Designing a minibinder for a 26 kDa periplasmic immunogenic protein

The target is the 26 kDa periplasmic immunogenic protein from Burkholderiaceae, or possibly one domain of it. Its site consists of an exposed β-strand edge and the face of a neighbouring helix. The 79-residue binder starts with its third strand paired along that edge and its second helix lying alongside. All structures here are computer models, and every effect on binding is predicted from them rather than measured.

Target sequence: MTLHQSLAGLVVGTVFAFGACHASAQTVPPPAGVLNLDASASLDVPQDVVHVTLSYEQQADDPATLAGALNERTEKVLLAAKRQSGVTAQTGALSVYPSTDRDGHISGWRGRSEVRLDSHDFAAVSKLAGSLSSQMQISNVTFSLSPESRDAAQKKLSGEAIAEFRQKAADASAAFGFGGFTIREVSVSAGESSPPRPMMMARMSAQGAPKMADVPLEAGDSTVTVHVNGSVQMTH

Starting binder: SIKEIKLSKEELKKIIKKHMNPVLKHGKEQEIEINGFKFKIEKRDKDKKLPAPTLQLETDDIEDRRKGSKLFIKILKLL

The two are predicted to dock like this:
Amino acid sequence: MTLHQSLAGLVVGTVFAFGACHASAQTVPPPAGVLNLDASASLDVPQDVVHVTLSYEQQADDPATLAGALNERTEKVLLAAKRQSGVTAQTGALSVYPSTDRDGHISGWRGRSEVRLDSHDFAAVSKLAGSLSSQMQISNVTFSLSPESRDAAQKKLSGEAIAEFRQKAADASAAFGFGGFTIREVSVSAGESSPPRPMMMARMSAQGAPKMADVPLEAGDSTVTVHVNGSVQMTH
Amino acid sequence: SIKEIKLSKEELKKIIKKHMNPVLKHGKEQEIEINGFKFKIEKRDKDKKLPAPTLQLETDDIEDRRKGSKLFIKILKLL
């Protein structure tokens, strides 16, 4: 006996708005599995071009007379040299400077003029320079690698350096547990260098002016190098 | 080839003065271009007693050499 009616109207008014617009700023993770790699290839290539400088030096009292005389001789030599097939002949520098007395006053003028000879045919240039030696003297002989030989070497080396780059990428991708790779960025560059001349040749040159018949037999080598730098994306 | 363009003595003096470094020291080479021709000017001695510098003209063609030599001689007379 005794009913207690308790009106427990428990209105738990809990407004749980879990539908709140949380702007989920979903960021994409940074790319992973990127490799930075390099590769290179080098080749020693024989120098195939000779460069001969012919020069003449003269004195005069008047700089205009001096320049005229130098140009007359230079033109004669240049025209004779241009008749030789397989040899490129060009004018070089024309230089004029004062001679001074003890008091620093101009007492005369000196001048020098040059003709440059370039060829793949070393024997033809040697013969030509010898035939012109009474008009202008050999003042310099150097060697270089032609653009054609350089370009051929660079093309070969680019293929080799790129193949090495790809091999490094493949090997590294496998070592990191990936199935392969794709190239992201690559840079290909080339360079050339020449070794210094031997000391024996320098000693021989220091003992006197060489005649063309005594031109050093050493066309040296140029070293051509291609370098590949870049990045790859490893892929599954 | 470079075409021959005649310059007055006053025009040439102005060009040389404009291109010469006023603090240029002995043994330093300065390259200037006048009327399409490239010249090199060098003082021969650290001593200021040298009355004129060394002048050099670079060309590879005989016709340009002839034209440039006329200008070369004019420059020598001004230095």

1. The first substitution is E58I, in the binder's pairing strand, where the glutamate rests against target A93. Predicted binding is essentially unchanged, so the starting design stays. The isoleucine finds no lasting partner, which suggests that greasiness alone buys little here.

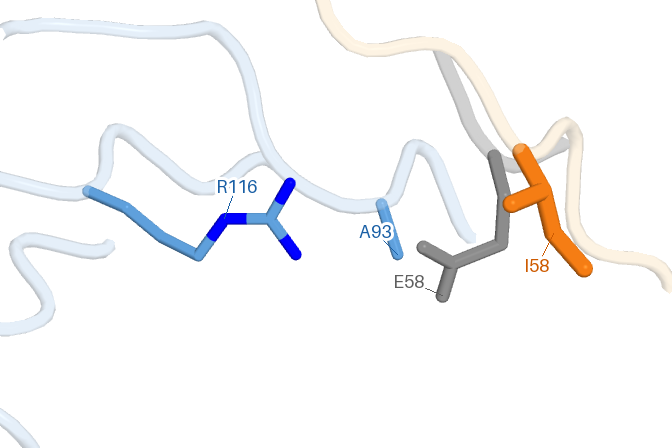
Binder E58I near target A93 and R116, with the old side chain in gray, the new one in orange and target residues in blue. Dashes in these pictures mark polar contacts in a single prediction; the text follows the consensus of the predictions, so the two can differ.

2. This mutant combines P51K, L55R and T59S. Binder P51 touches target T100 and I106, L55 pairs through its backbone with target V96, and T59 hydrogen-bonds to target T91. The mutant is predicted to bind more weakly and is set aside. K51 loses the proline's contacts, R55 leans on target S95 instead of pairing with V96, and S59 keeps only a backbone bond to T91. The backbone bond to target L94 also passes from binder L57 to Q56. The strand seems to have slipped, though no single substitution can be blamed.

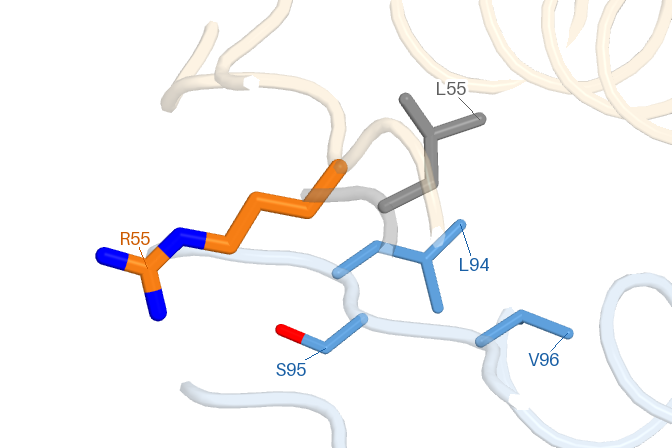
Binder L55R with target L94, S95 and V96.

3. D60K alters the loop after the binder's strand, where the aspartate lies against target Q90. It is predicted to strengthen binding and becomes the best design so far. The lysine still touches Q90, and its backbone now hydrogen-bonds to target T91. The benefit probably comes from a loop that sits better and extends the pairing, since the new positive charge forms no salt bridge.

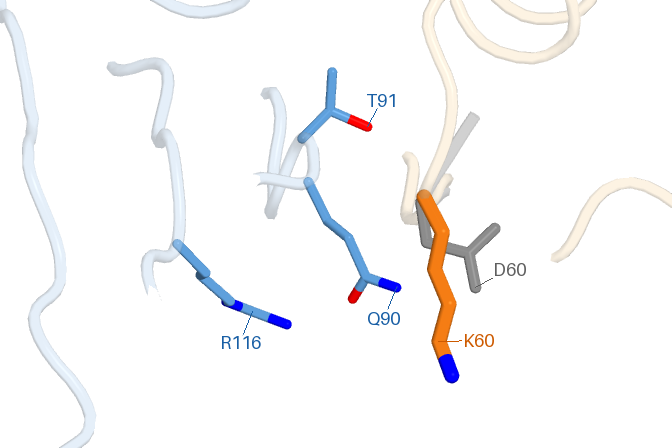
Binder D60K with target Q90, T91 and R116.

4. Next come R44K, L50K and Q56E. In the binder's loops, R44 has no stable partner and L50 touches target P98; on the strand, Q56 contacts target A93 and hydrogen-bonds to S95. Predicted binding hardly moves, and the substitutions are not kept. Neither lysine engages the target, while E56 stays against A93 and S95 without the hydrogen bond. That bond and the leucine's contact appear dispensable.

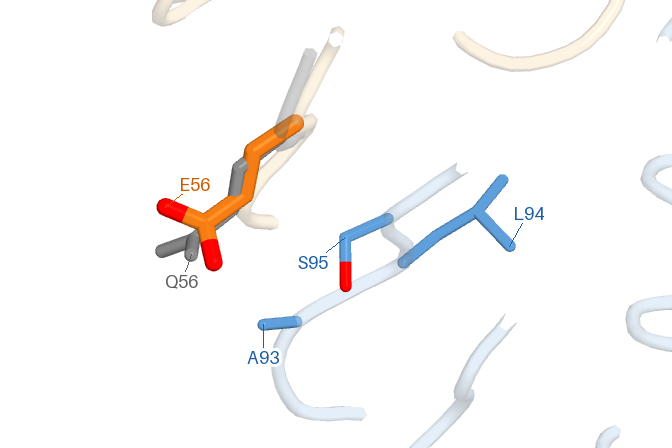
Binder Q56E with target A93, L94 and S95.

5. E58P, R65Q and R66F are made together. In the best design so far, binder E58 forms a salt bridge with target R116. On the binder's helix, R65 hydrogen-bonds to target N71, S113 and the G92 backbone and lies against T91 and L94, while R66 forms a salt bridge with target E75. The combination is predicted to weaken binding greatly and is dropped. The model cannot place this binder reliably, so there are no new contacts to interpret. Proline lacks a backbone NH and may distort the strand, and phenylalanine cannot pair with E75's charge, but neither is tested alone.

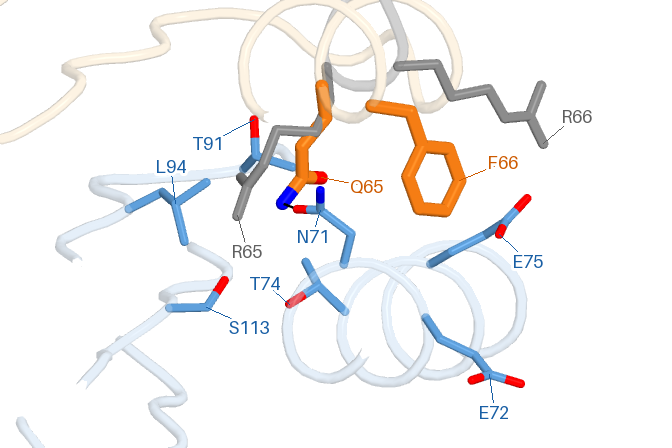
Binder R65Q and R66F with target N71, E72, T74, E75, T91, L94 and S113.

6. T54I replaces a strand threonine that lies against target Y97. It makes no appreciable difference to predicted binding and is not kept. Isoleucine touches the same ring, so either β-branched side chain apparently serves.

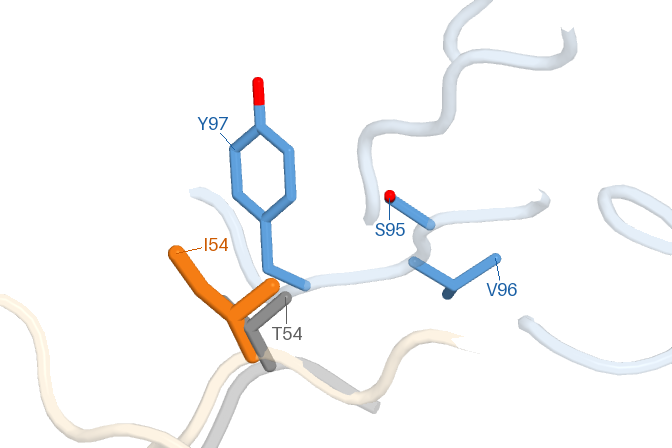
Binder T54I with target S95, V96 and Y97.

7. L50V shortens the loop leucine that touches target P98. The mutant is predicted to bind about as well, and the leucine stays. Valine makes no persistent contact, which again suggests that this loop position contributes little.

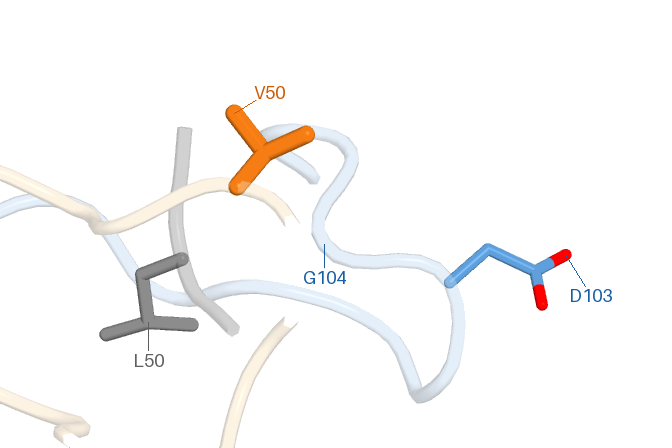
Binder L50V near target D103 and G104, with the old binder laid onto the new pose.

8. E58V replaces the strand glutamate that pairs with target R116. Predicted binding holds level, and the glutamate is retained. Valine rests on target A93 instead. The salt bridge may be worth little, as exposed ones often are, or valine's preference for strands may offset its loss.

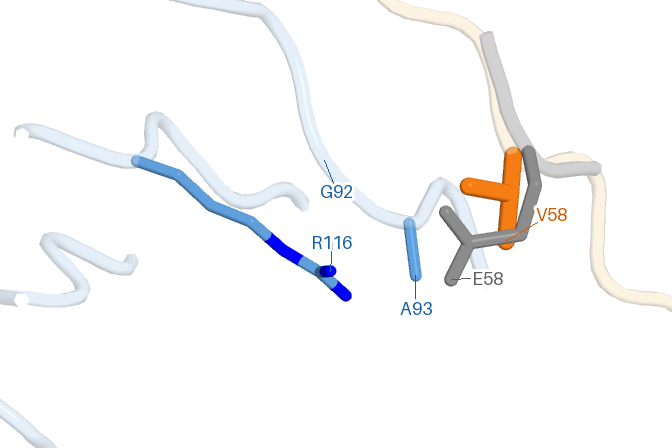
Binder E58V with target G92, A93 and R116.

9. This mutant carries Q56N, D61E and R65H. Binder Q56 contacts target A93 and S95, D61 only grazes target T91, and R65 reaches target N71, G92 and S113. It is predicted to bind much more weakly and is discarded. No dependable model of the complex emerges. A short, rigid histidine might fail to span the target's helix and strands, although the other substitutions could share the blame.

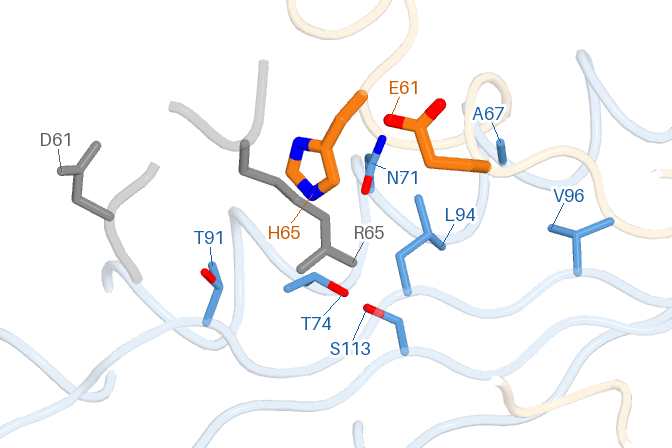
Binder R65H and D61E with target A67, N71, T74, T91, L94, V96 and S113, the mutant laid onto the earlier design's pose.

10. Here the substitutions are L57F, K60R and R65K. Binder L57 pairs with the backbone of target L94, K60 bonds to target T91, and R65 makes the hydrogen bonds just described. Together they are predicted to weaken binding sharply, and none is kept. F57 preserves the pairing and adds contact with L94, but R60 loses the backbone bonds to T91. K65 bonds to target T91, S113 and the backbones of G92 and E114, but no longer to N71. The losses at T91 and N71 may outweigh the new contacts.

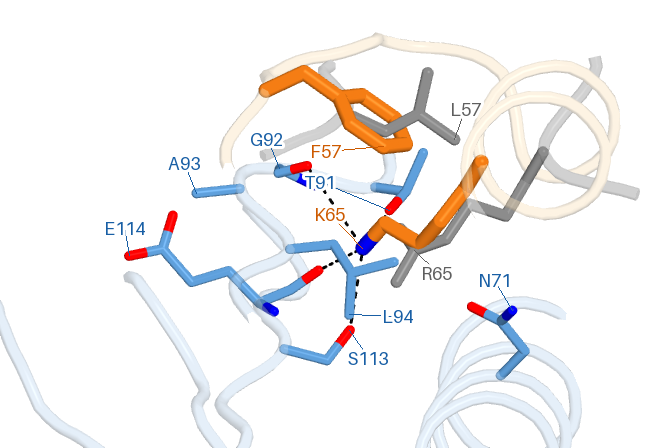
Binder R65K and L57F with target N71, T91, G92, A93, L94, S113 and E114.

11. R44K, P53F and R65Q are now combined. Binder R44 has no regular partner, P53 on the strand only brushes target V96 and P98, and R65 links target N71 and S113. This mutant is predicted to bind more tightly and becomes the best design so far. F53 lies against target P98 and W109, Q65 keeps the bonds to N71 and S113, and K44 remains free. Binder T59 and D61 also gain backbone bonds to target G92 and T91, respectively. An aromatic ring suits a proline and tryptophan surface, so F53 is a plausible contributor, but its share is not isolated. Q65 can evidently be accommodated, which shifts suspicion in mutant 5 toward E58P or R66F.

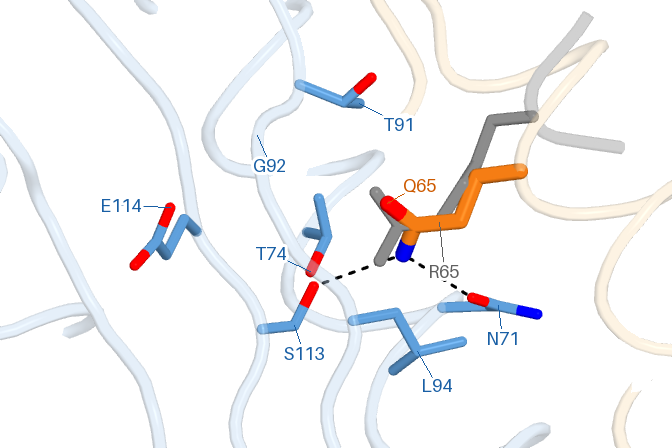
Binder R65Q with target N71, T74, T91, G92, L94, S113 and E114.

12. E58F puts a ring in place of the strand glutamate that pairs with target R116. It is predicted to weaken binding and is not adopted. F58 rests on target A93, the salt bridge goes, and neighbouring binder T59 loses its backbone bond to target G92. Valine gave up the same bridge at no apparent cost in an earlier design, so the ring's bulk may be disturbing the pairing.

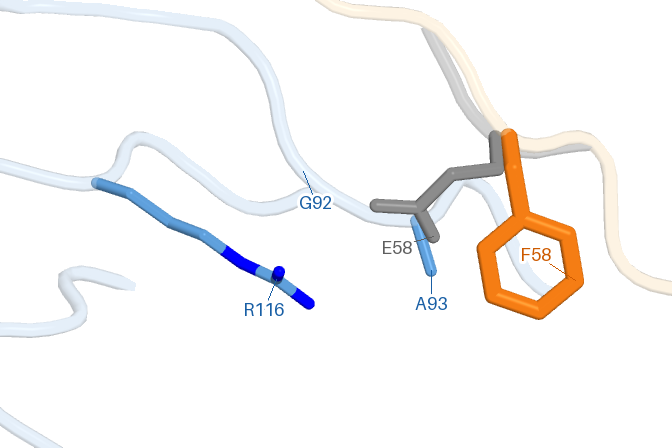
Binder E58F with target G92, A93 and R116.

13. This mutant has A52L, Q56E and I73V. Binder A52, in a loop, has no consistent contact, Q56 touches target A93, and I73 on the helix covers target P63, A64 and A67. Predicted binding weakens, so the best design so far stands. L52 gains target P98, T100 and I106, but E56 only skims target L94 and V73 reaches just A64. Since Q56E was tolerated in mutant 4, poorer coverage of the target's helix is a reasonable, unproven explanation.

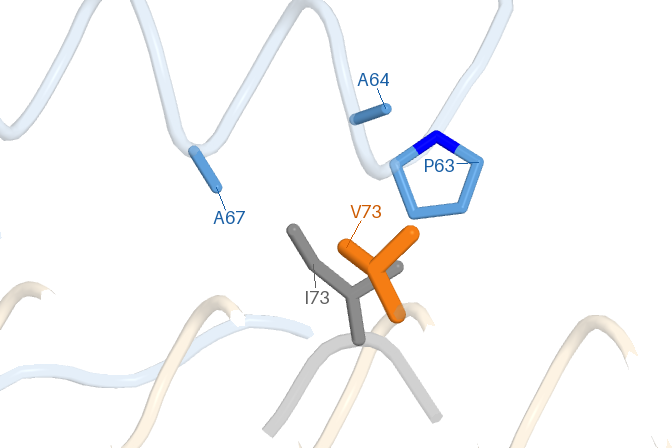
Binder I73V with target P63, A64 and A67.

14. L50I, L57A and K60R follow. Binder L50 now touches target T100, L57 pairs with and lies against target L94, and K60 bonds to target T91. The mutant is predicted to bind about equally well and is not carried forward. The binder shifts, however: I50 meets target I106 and W109, A57 hardly reaches the target, and R60 moves to target K82, T88 and Q90. Binder F53 leaves P98 and W109 and takes over the V96 pairing from L55. The new arrangement seems to compensate, so this says little about these substitutions in the original one.

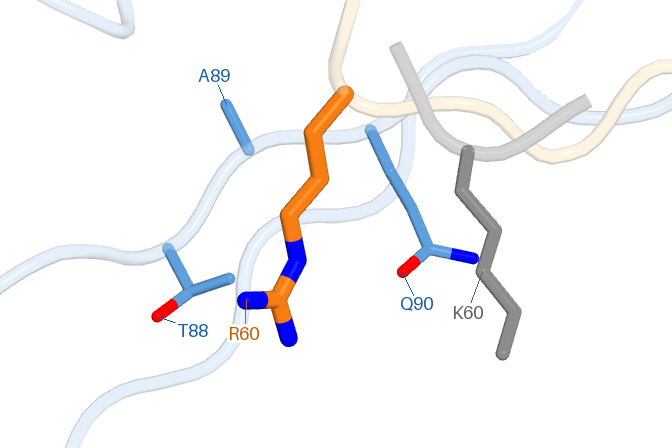
Binder K60R with target T88, A89 and Q90, the old binder laid onto the new pose.

15. T54Y, E58V and I73F are tried together. Binder T54 lightly touches target S95, V96 and Y97, E58 pairs with target R116, and I73 covers target P63, A64 and A67. The mutant is predicted to bind far more weakly and is left behind. Y54 hydrogen-bonds to S95, V58 rests on target A93, F73 loses A67, and binder F53 comes away from target P98 and W109. E58V alone was tolerated earlier, so one or both new rings may be prying that end of the interface open.

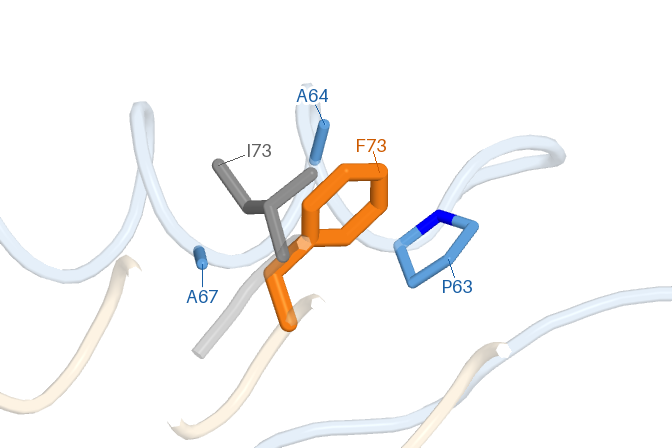
Binder I73F with target P63, A64 and A67.

The best design overall is mutant 11, which carries R44K, P53F, D60K and R65Q and is predicted to bind far more tightly than the starting design.

Final binder: SIKEIKLSKEELKKIIKKHMNPVLKHGKEQEIEINGFKFKIEKKDKDKKLPAFTLQLETKDIEDQRKGSKLFIKILKLL

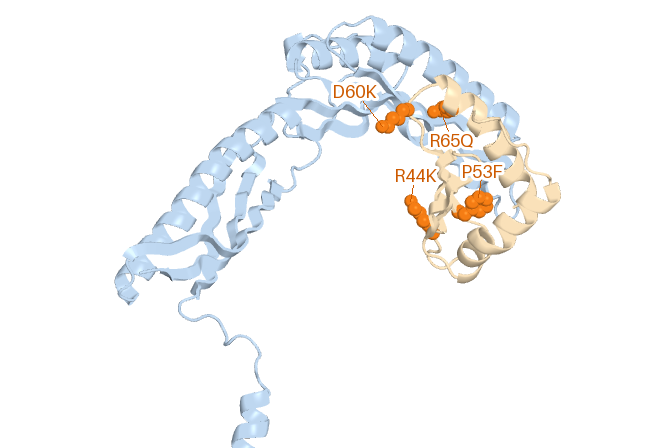
The final complex, with the target in pale blue, the binder in pale orange and side chains that differ from the start as orange spheres.

For this target, the predictions favor a binder that pairs along the exposed strand: L55 with target V96, L57 with target L94, and residues 59 to 61 with target T91 and G92. Lysine is preferred to aspartate at binder position 60, the only gain traced to a single substitution. They also favor, on evidence from combined substitutions, an aromatic at 53 against target P98 and W109, a hydrogen-bonding side chain such as glutamine at 65 that reaches both target N71 and S113, and isoleucine at 73 against the small nonpolar residues of the target's helix. The binder's helix also supplies R66 opposite target E75, and nonpolar I62, F72 and L76, although the need for each is not tested separately.

Binder positions 44, 50, 54 and 56 appear to accept modest changes, and 58 takes glutamate, valine or isoleucine. The predictions argue against phenylalanine at 58 and, less directly, against proline in the middle of the pairing strand, rings at 54 or 73, a shorter side chain at 73, and histidine or lysine at 65.